Side-chain replacements in a nanobody against ribosomal protein S20

The target is 30S ribosomal protein S20 from the Parcubacteria group.

Target sequence: MAEKSSHKGAKTRGLSGSKTEVSIKGNRRLDASNSKVAREVERSSGEKSLAKAIRRLNTQANKKKELLVPTPNLDKAKEVAEKVTKGKILIQNLSRTQRRFVK

Starting nanobody, numbered sequentially along the chain: EVQLLESGGGEVQPGGSLRLSCAASGFIFSRAILSWYRQAPGKQREWVSEIDSKGETDYAESVKGRFTISRDNAKNTLYLQMSSLRAEDTAVYYCAKLEGTRNGDVKIHWGQGTLVTVKP

All structures here are modelled, and the effects on binding are estimates that no experiment has tested.

1. E56N replaces a glutamate in the binder's CDR2 with a shorter, neutral asparagine. Glu56 only grazes target Lys36. The prediction is essentially unchanged, so the starting design remains the template, the best design so far and the basis for the next variant. The pose shifts, and Asn56 has no consistent partner on the target. The glutamate probably contributes little, leaving little to lose.

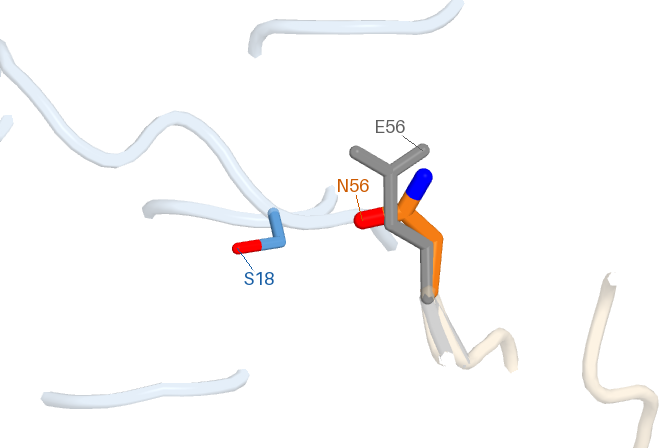
E56N near target Ser18, with the old binder laid onto the new pose, the old side chain in gray, the new one in orange and the target in blue. Only one of the repeated predictions is pictured each time, with dashes for its possible hydrogen bonds; the text goes by what most predictions agree on, which may be fewer bonds.

2. E56D keeps the negative charge of Glu56, with its marginal contact to target Lys36, but shortens the side chain by one methylene. The modelled interface improves, and this variant becomes the template. In a shifted pose, Asp56 rests against Lys36, a loop residue, and forms a salt bridge with it. Since both acids carry the same charge, the gain likely comes from where the carboxylate sits.

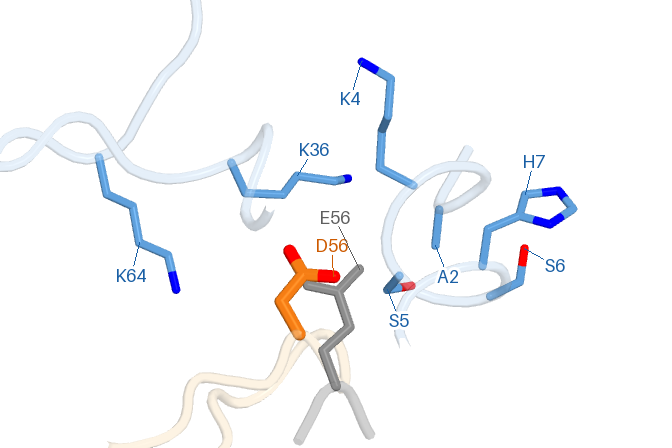
E56D, with target residues including Lys36, Lys64 and Lys4 through His7.

3. G100E puts a glutamate in CDR3, where Gly100 makes no lasting contact with the target. The variant comes out ahead in the prediction and is carried forward. Glu100 forms a salt bridge with target Lys88 and lies against target Phe101. Glutamate seems suited to this mixed surface, since its methylenes can meet an aromatic ring while its charged tip reaches the lysine.

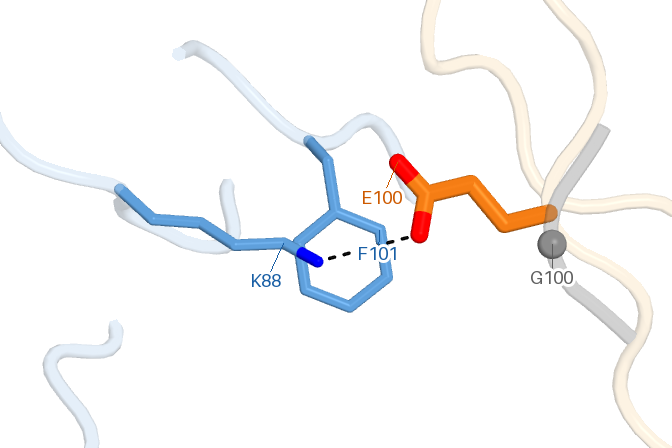
G100E beside target Lys88 and Phe101.

4. D105S exchanges a CDR3 aspartate for a small, neutral serine. In the template, Asp105 makes only light contact with target Lys78, Arg99 and Arg100. The calculation strongly disfavors the replacement, and the template stays. Ser105 still brushes both arginines, but the salt bridge between binder Glu100 and target Lys88 disappears. An acid among these basic residues may help position the loop even without a persistent salt bridge of its own.

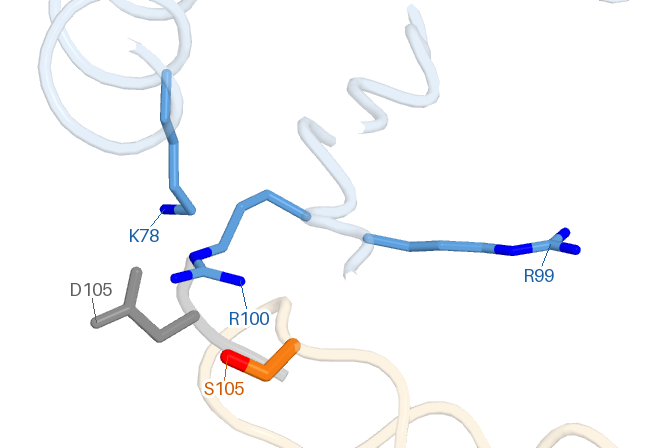
D105S with target Lys78, Arg99 and Arg100.

5. D56S removes the CDR2 carboxylate that sits against target Lys36 and pairs with its charge. This variant comes out behind in the prediction, so Asp56 is retained. Ser56 scarcely reaches the lysine. Taken with the glutamate and asparagine results, this suggests that position 56 benefits from a negative charge held at the particular reach of aspartate.

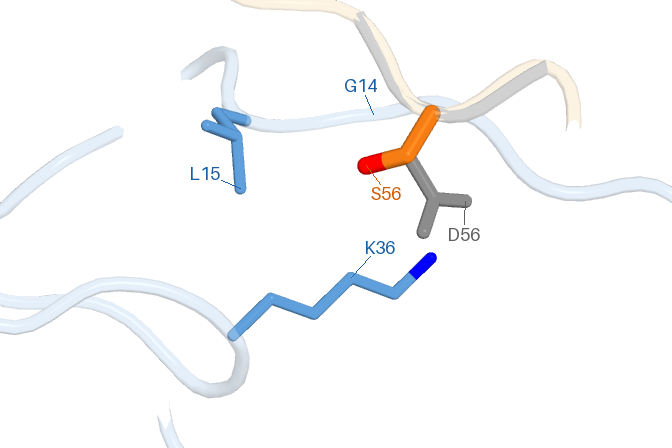
D56S near target Gly14, Leu15 and Lys36, with the old binder laid onto the new pose.

6. D58M substitutes hydrophobic methionine for another CDR2 aspartate. Asp58 forms a salt bridge with target Arg39, while also lying near the like charge of target Glu66. The modelled interface deteriorates sharply, and the replacement is dropped. The variant cannot be placed reliably on the target, so its contacts are unknown. The attraction to Arg39 plausibly outweighs any repulsion from Glu66.

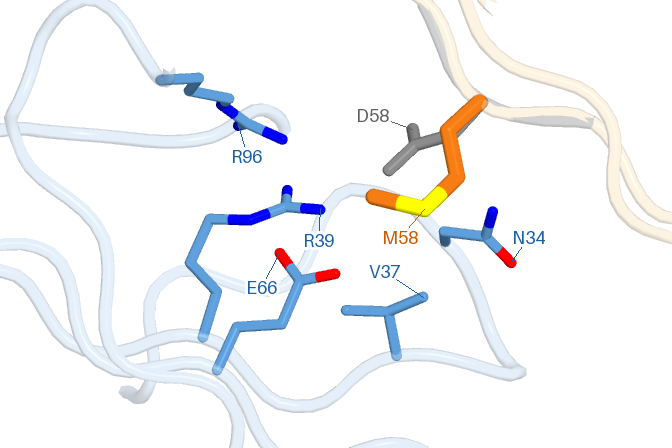
D58M laid onto the earlier design's pose, with target Asn34, Val37, Arg39, Glu66 and Arg96.

7. T101L changes a polar, beta-branched threonine in CDR3 to leucine. Thr101 has no regular contact with the target. The calculation favors this variant, which becomes the template and carries Leu101 alongside Asp56 and Glu100. Leu101 also lacks a stable target partner, so the contacts do not explain the gain. An effect on the loop's preferred shape is possible, but remains conjecture.

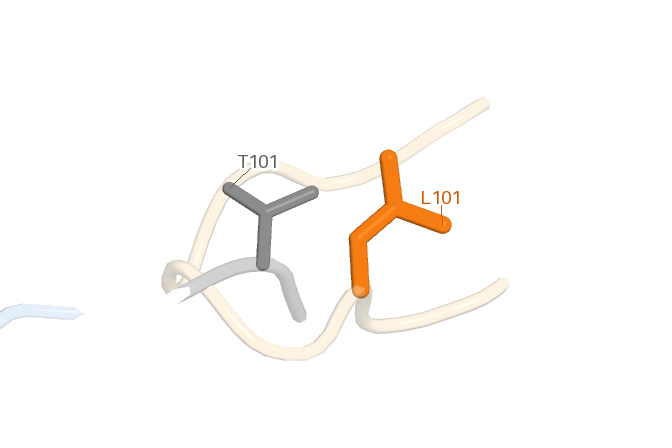
T101L, with no target residue close enough to be drawn.

8. G104Y adds a large aromatic side chain to CDR3 at Gly104, whose backbone hydrogen-bonds to the backbone of target Phe101. The variant falls behind the template in the prediction and is set aside. Tyr104 keeps that bond and leans on Phe101. The pose shifts, and target Arg100 gains a hydrogen bond from the backbone of binder Asn103 and a salt bridge with binder Asp105. These added contacts do not account for the result; perhaps the loop prefers a conformation that glycine adopts more easily.

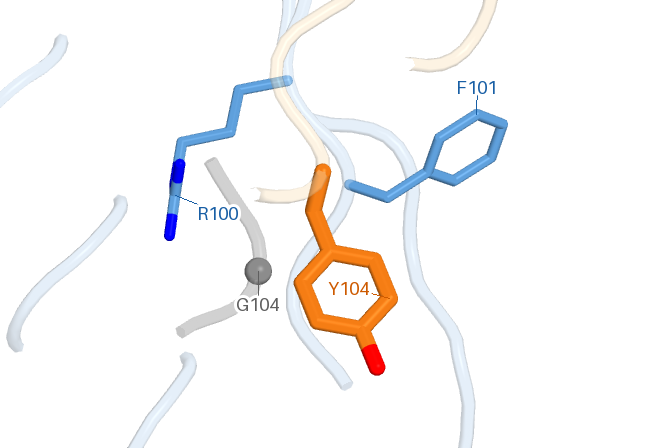
G104Y beside target Arg100 and Phe101.

9. S35E introduces a longer, acidic side chain in CDR1, where Ser35 lightly touches target Arg99. The replacement is heavily disfavored by the calculation, and serine stays. No dependable pose emerges for the variant. Arg99 already meets binder Tyr37, Glu50, Leu98 and Val106, so another glutamate may crowd the site or repel Glu50. A nearby positive charge does not guarantee room for an acid.

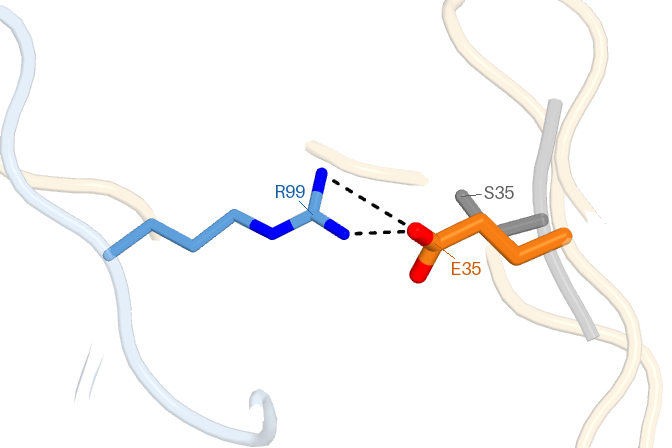
S35E with target Arg99.

10. E50I places a branched hydrocarbon side chain in CDR2, where Glu50 forms a salt bridge with target Arg99. The variant comes out far behind in the prediction, leaving the template unchanged. The nanobody adopts a different pose, with Ile50 against target Arg55. This suggests that the pairing of Glu50 with Arg99 helps determine where the binder sits.

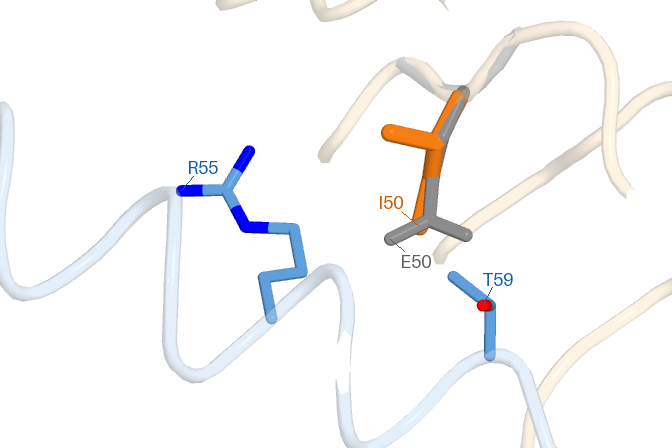
E50I near target Arg55 and Thr59, with the old binder laid onto the new pose.

11. G104E puts an acid in place of the CDR3 glycine that shares a backbone hydrogen bond with target Phe101. The modelled interface deteriorates, and Gly104 is kept. Glu104 preserves the bond, contacts target Phe101 and Lys78, and forms a salt bridge with the latter, while binder Asp105 pairs with target Arg100. The new carboxylate also approaches target Glu82. Repulsion there may contribute, but neutral tyrosine is disfavored too, so the loss of glycine's backbone freedom is a more plausible common cause.

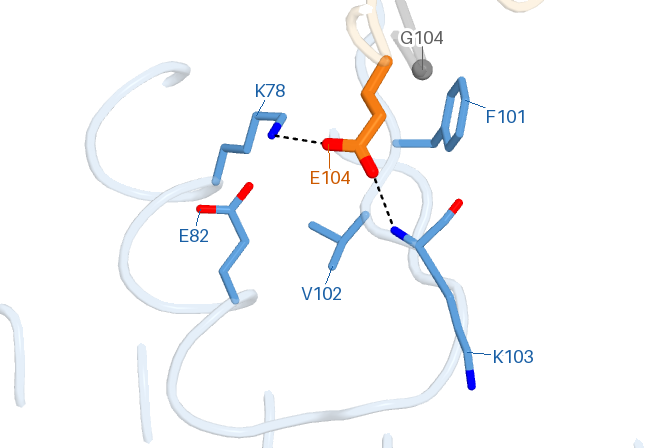
G104E with target Lys78, Glu82, Phe101, Val102 and Lys103.

12. I108T makes a CDR3 side chain smaller and more polar while preserving its beta branch. Ile108 nestles against target Thr97. The calculation disfavors the variant by a wide margin, so the template stands. Thr108 hardly reaches Thr97, and the pose shifts, with a new hydrogen bond from the backbone of binder Asn103 to target Lys78. Isoleucine's nonpolar bulk appears to provide support that this bond cannot replace.

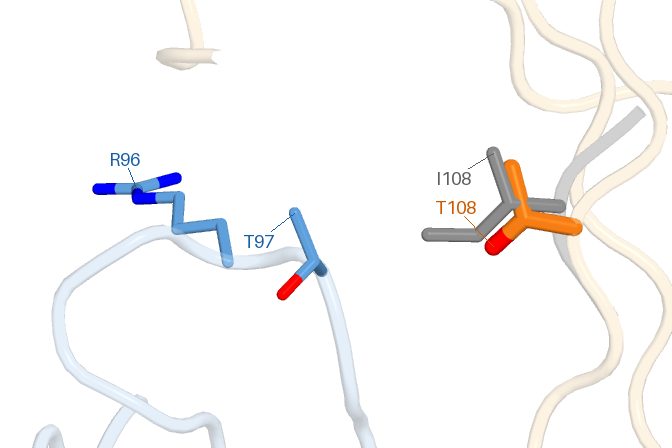
I108T beside target Arg96 and Thr97.

13. V106G removes the side chain of a CDR3 valine that fits against target Arg99 and Phe101 and shares a backbone hydrogen bond with Arg99. The modelled interface deteriorates greatly, and valine is retained. Gly106 keeps only the backbone bond, and binder Glu100 loses its salt bridge to target Lys88. Binder Leu98, Asn103 and Asp105 gain contacts with target Phe101, Lys78 and Arg100, respectively. Valine probably both covers the target strand and steadies the loop, roles that the rearranged contacts do not fill.

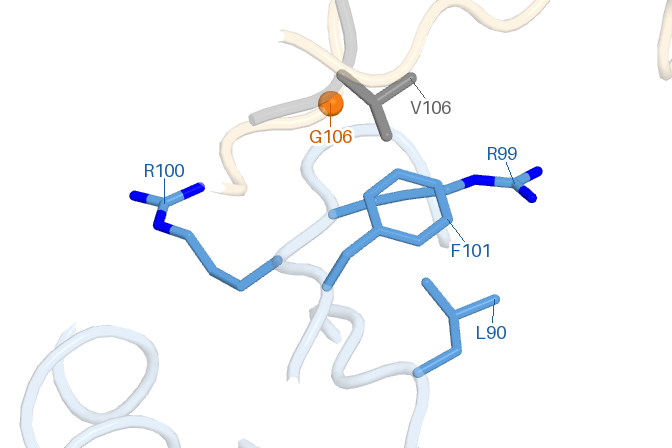
V106G with target Leu90, Arg99, Arg100 and Phe101.

14. D58K reverses a charge in CDR2. In the current template, Asp58 pairs with target Arg39 and hydrogen-bonds to target Asn34, close to the target acids Asp31 and Glu66. The prediction puts this variant far behind, and it is not carried forward. Lys58 forms a salt bridge with Glu66 but lies near the positive Arg39. It also contacts target Gly14, as binder Trp47 and Tyr59 now do, and binder Lys64 bonds to the backbone of target Leu15. As with methionine, losing the attraction to Arg39 is the likely cost.

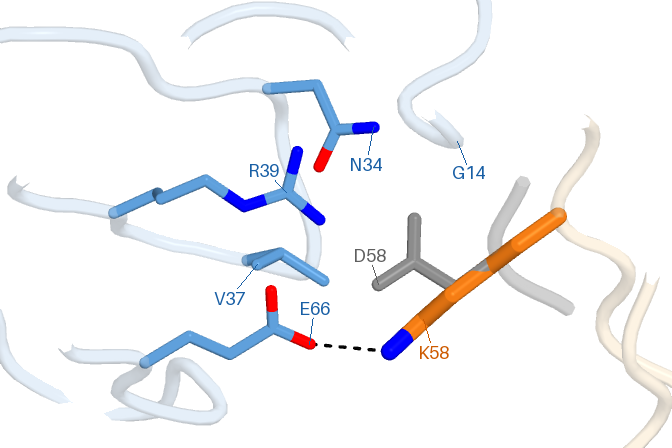
D58K with target Gly14, Asn34, Val37, Arg39 and Glu66.

15. E100Y exchanges a CDR3 acid for an aromatic residue. Glu100 makes a salt bridge to target Lys88 and lies along target Phe101. The variant is disfavored by the calculation, so glutamate stays. Tyr100 still meets Phe101 but cannot form the salt bridge, and binder Val106 loses its own contact with that residue. Binder Asn103 and Asp105 gain polar contacts with target Lys78 and Arg100, respectively. Since glutamate outranks both glycine and tyrosine here, its charge probably matters.

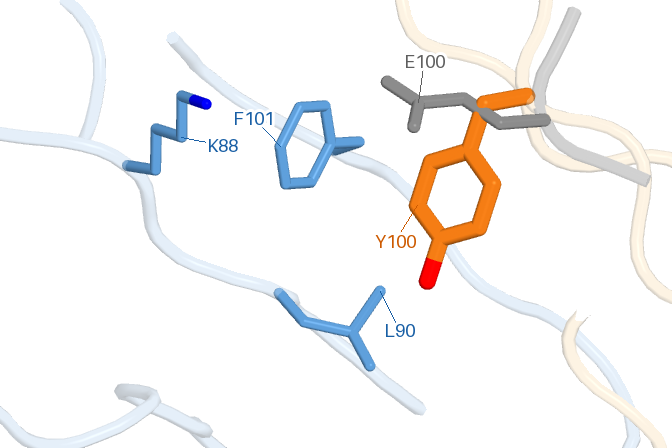
E100Y near target Lys88, Leu90 and Phe101.

16. V106I adds one carbon to the CDR3 valine that bonds to the backbone of target Arg99 and rests against both Arg99 and Phe101. The variant comes out behind in the prediction, and the template is kept. Ile106 maintains both interactions with Arg99 but no longer fits against Phe101. Glycine loses that contact as well, which suggests that the site suits valine's size and shape.

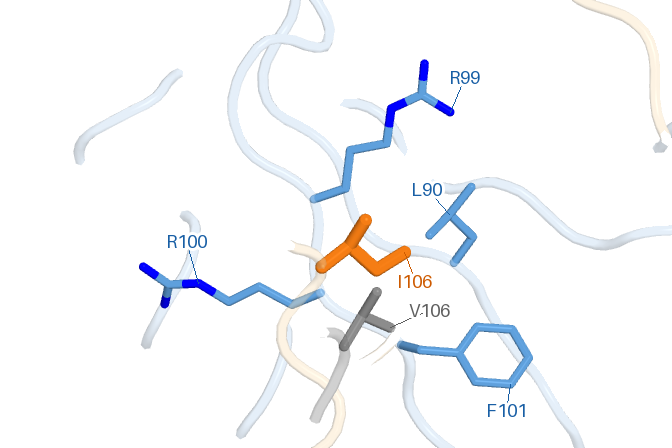
V106I with target Leu90, Arg99, Arg100 and Phe101.

17. E50Q replaces the CDR2 glutamate that pairs with target Arg99 by a neutral amide of nearly the same shape. The modelled interface deteriorates severely, and Glu50 remains. The variant has no trustworthy pose from which to read contacts. Because glutamine preserves length and polarity yet is strongly disfavored, like isoleucine, the negative charge appears to be the key property.

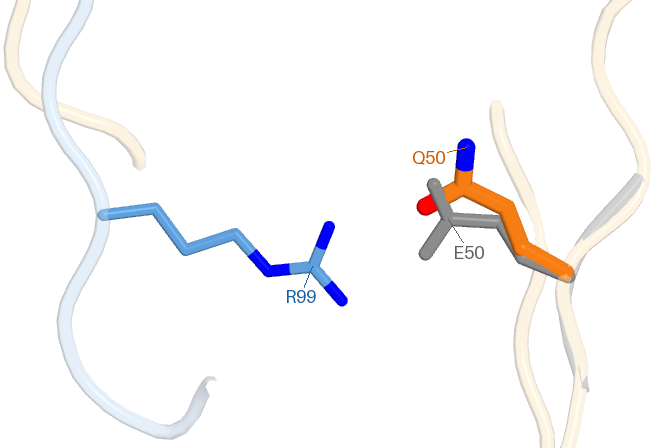
E50Q laid onto the earlier design's pose, with target Arg99.

The best design overall is variant 7, which carries E56D, G100E and T101L. It comes out far ahead of the starting nanobody in the prediction, and its interface is modelled with confidence.

Final sequence: EVQLLESGGGEVQPGGSLRLSCAASGFIFSRAILSWYRQAPGKQREWVSEIDSKGDTDYAESVKGRFTISRDNAKNTLYLQMSSLRAEDTAVYYCAKLEELRNGDVKIHWGQGTLVTVKP

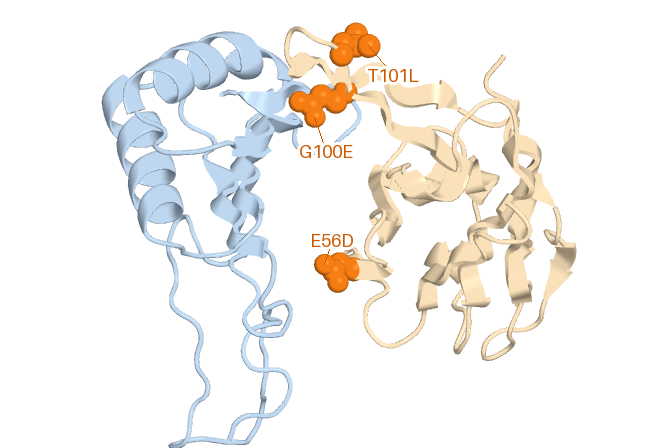
The whole final complex, with the target in pale blue, the binder in pale orange and the side chains that differ from the start as orange spheres.

Against this target, the predictions favor a binder that meets basic residues with precisely placed acids. Binder Glu50 opposite target Arg99 and binder Asp58 opposite target Arg39 appear central, since every replacement tried at either is strongly disfavored. Binder Asp105, near target Lys78 and Arg100, also matters despite its light contacts. The calculation further prefers a short aspartate at binder position 56 for target Lys36, and a glutamate at position 100 for target Lys88 and Phe101.

The predictions also favor a close fit of CDR3 along the target from Thr97 to Phe101. On the binder, this means valine at 106, isoleucine at 108 and glycine at 104, with positions 104 and 106 hydrogen-bonding to the target backbone. Leucine is preferred to threonine at 101, for no reason visible in the contacts. In the final model, framework Tyr37 and Trp47 meet target Arg96, binder Leu98 lies against target Arg99, binder Asp52 pairs with target Lys64, and binder Lys64 pairs with target Asp31, although no variant tests these binder positions.

The changes to avoid, by these predictions, are removing the favored acids' charge, adding a glutamate at binder position 35, putting a large side chain at 104, resizing Val106, and making position 108 smaller and more polar. Extra contacts alone are a poor guide, since several variants gain them and still come out behind in the prediction.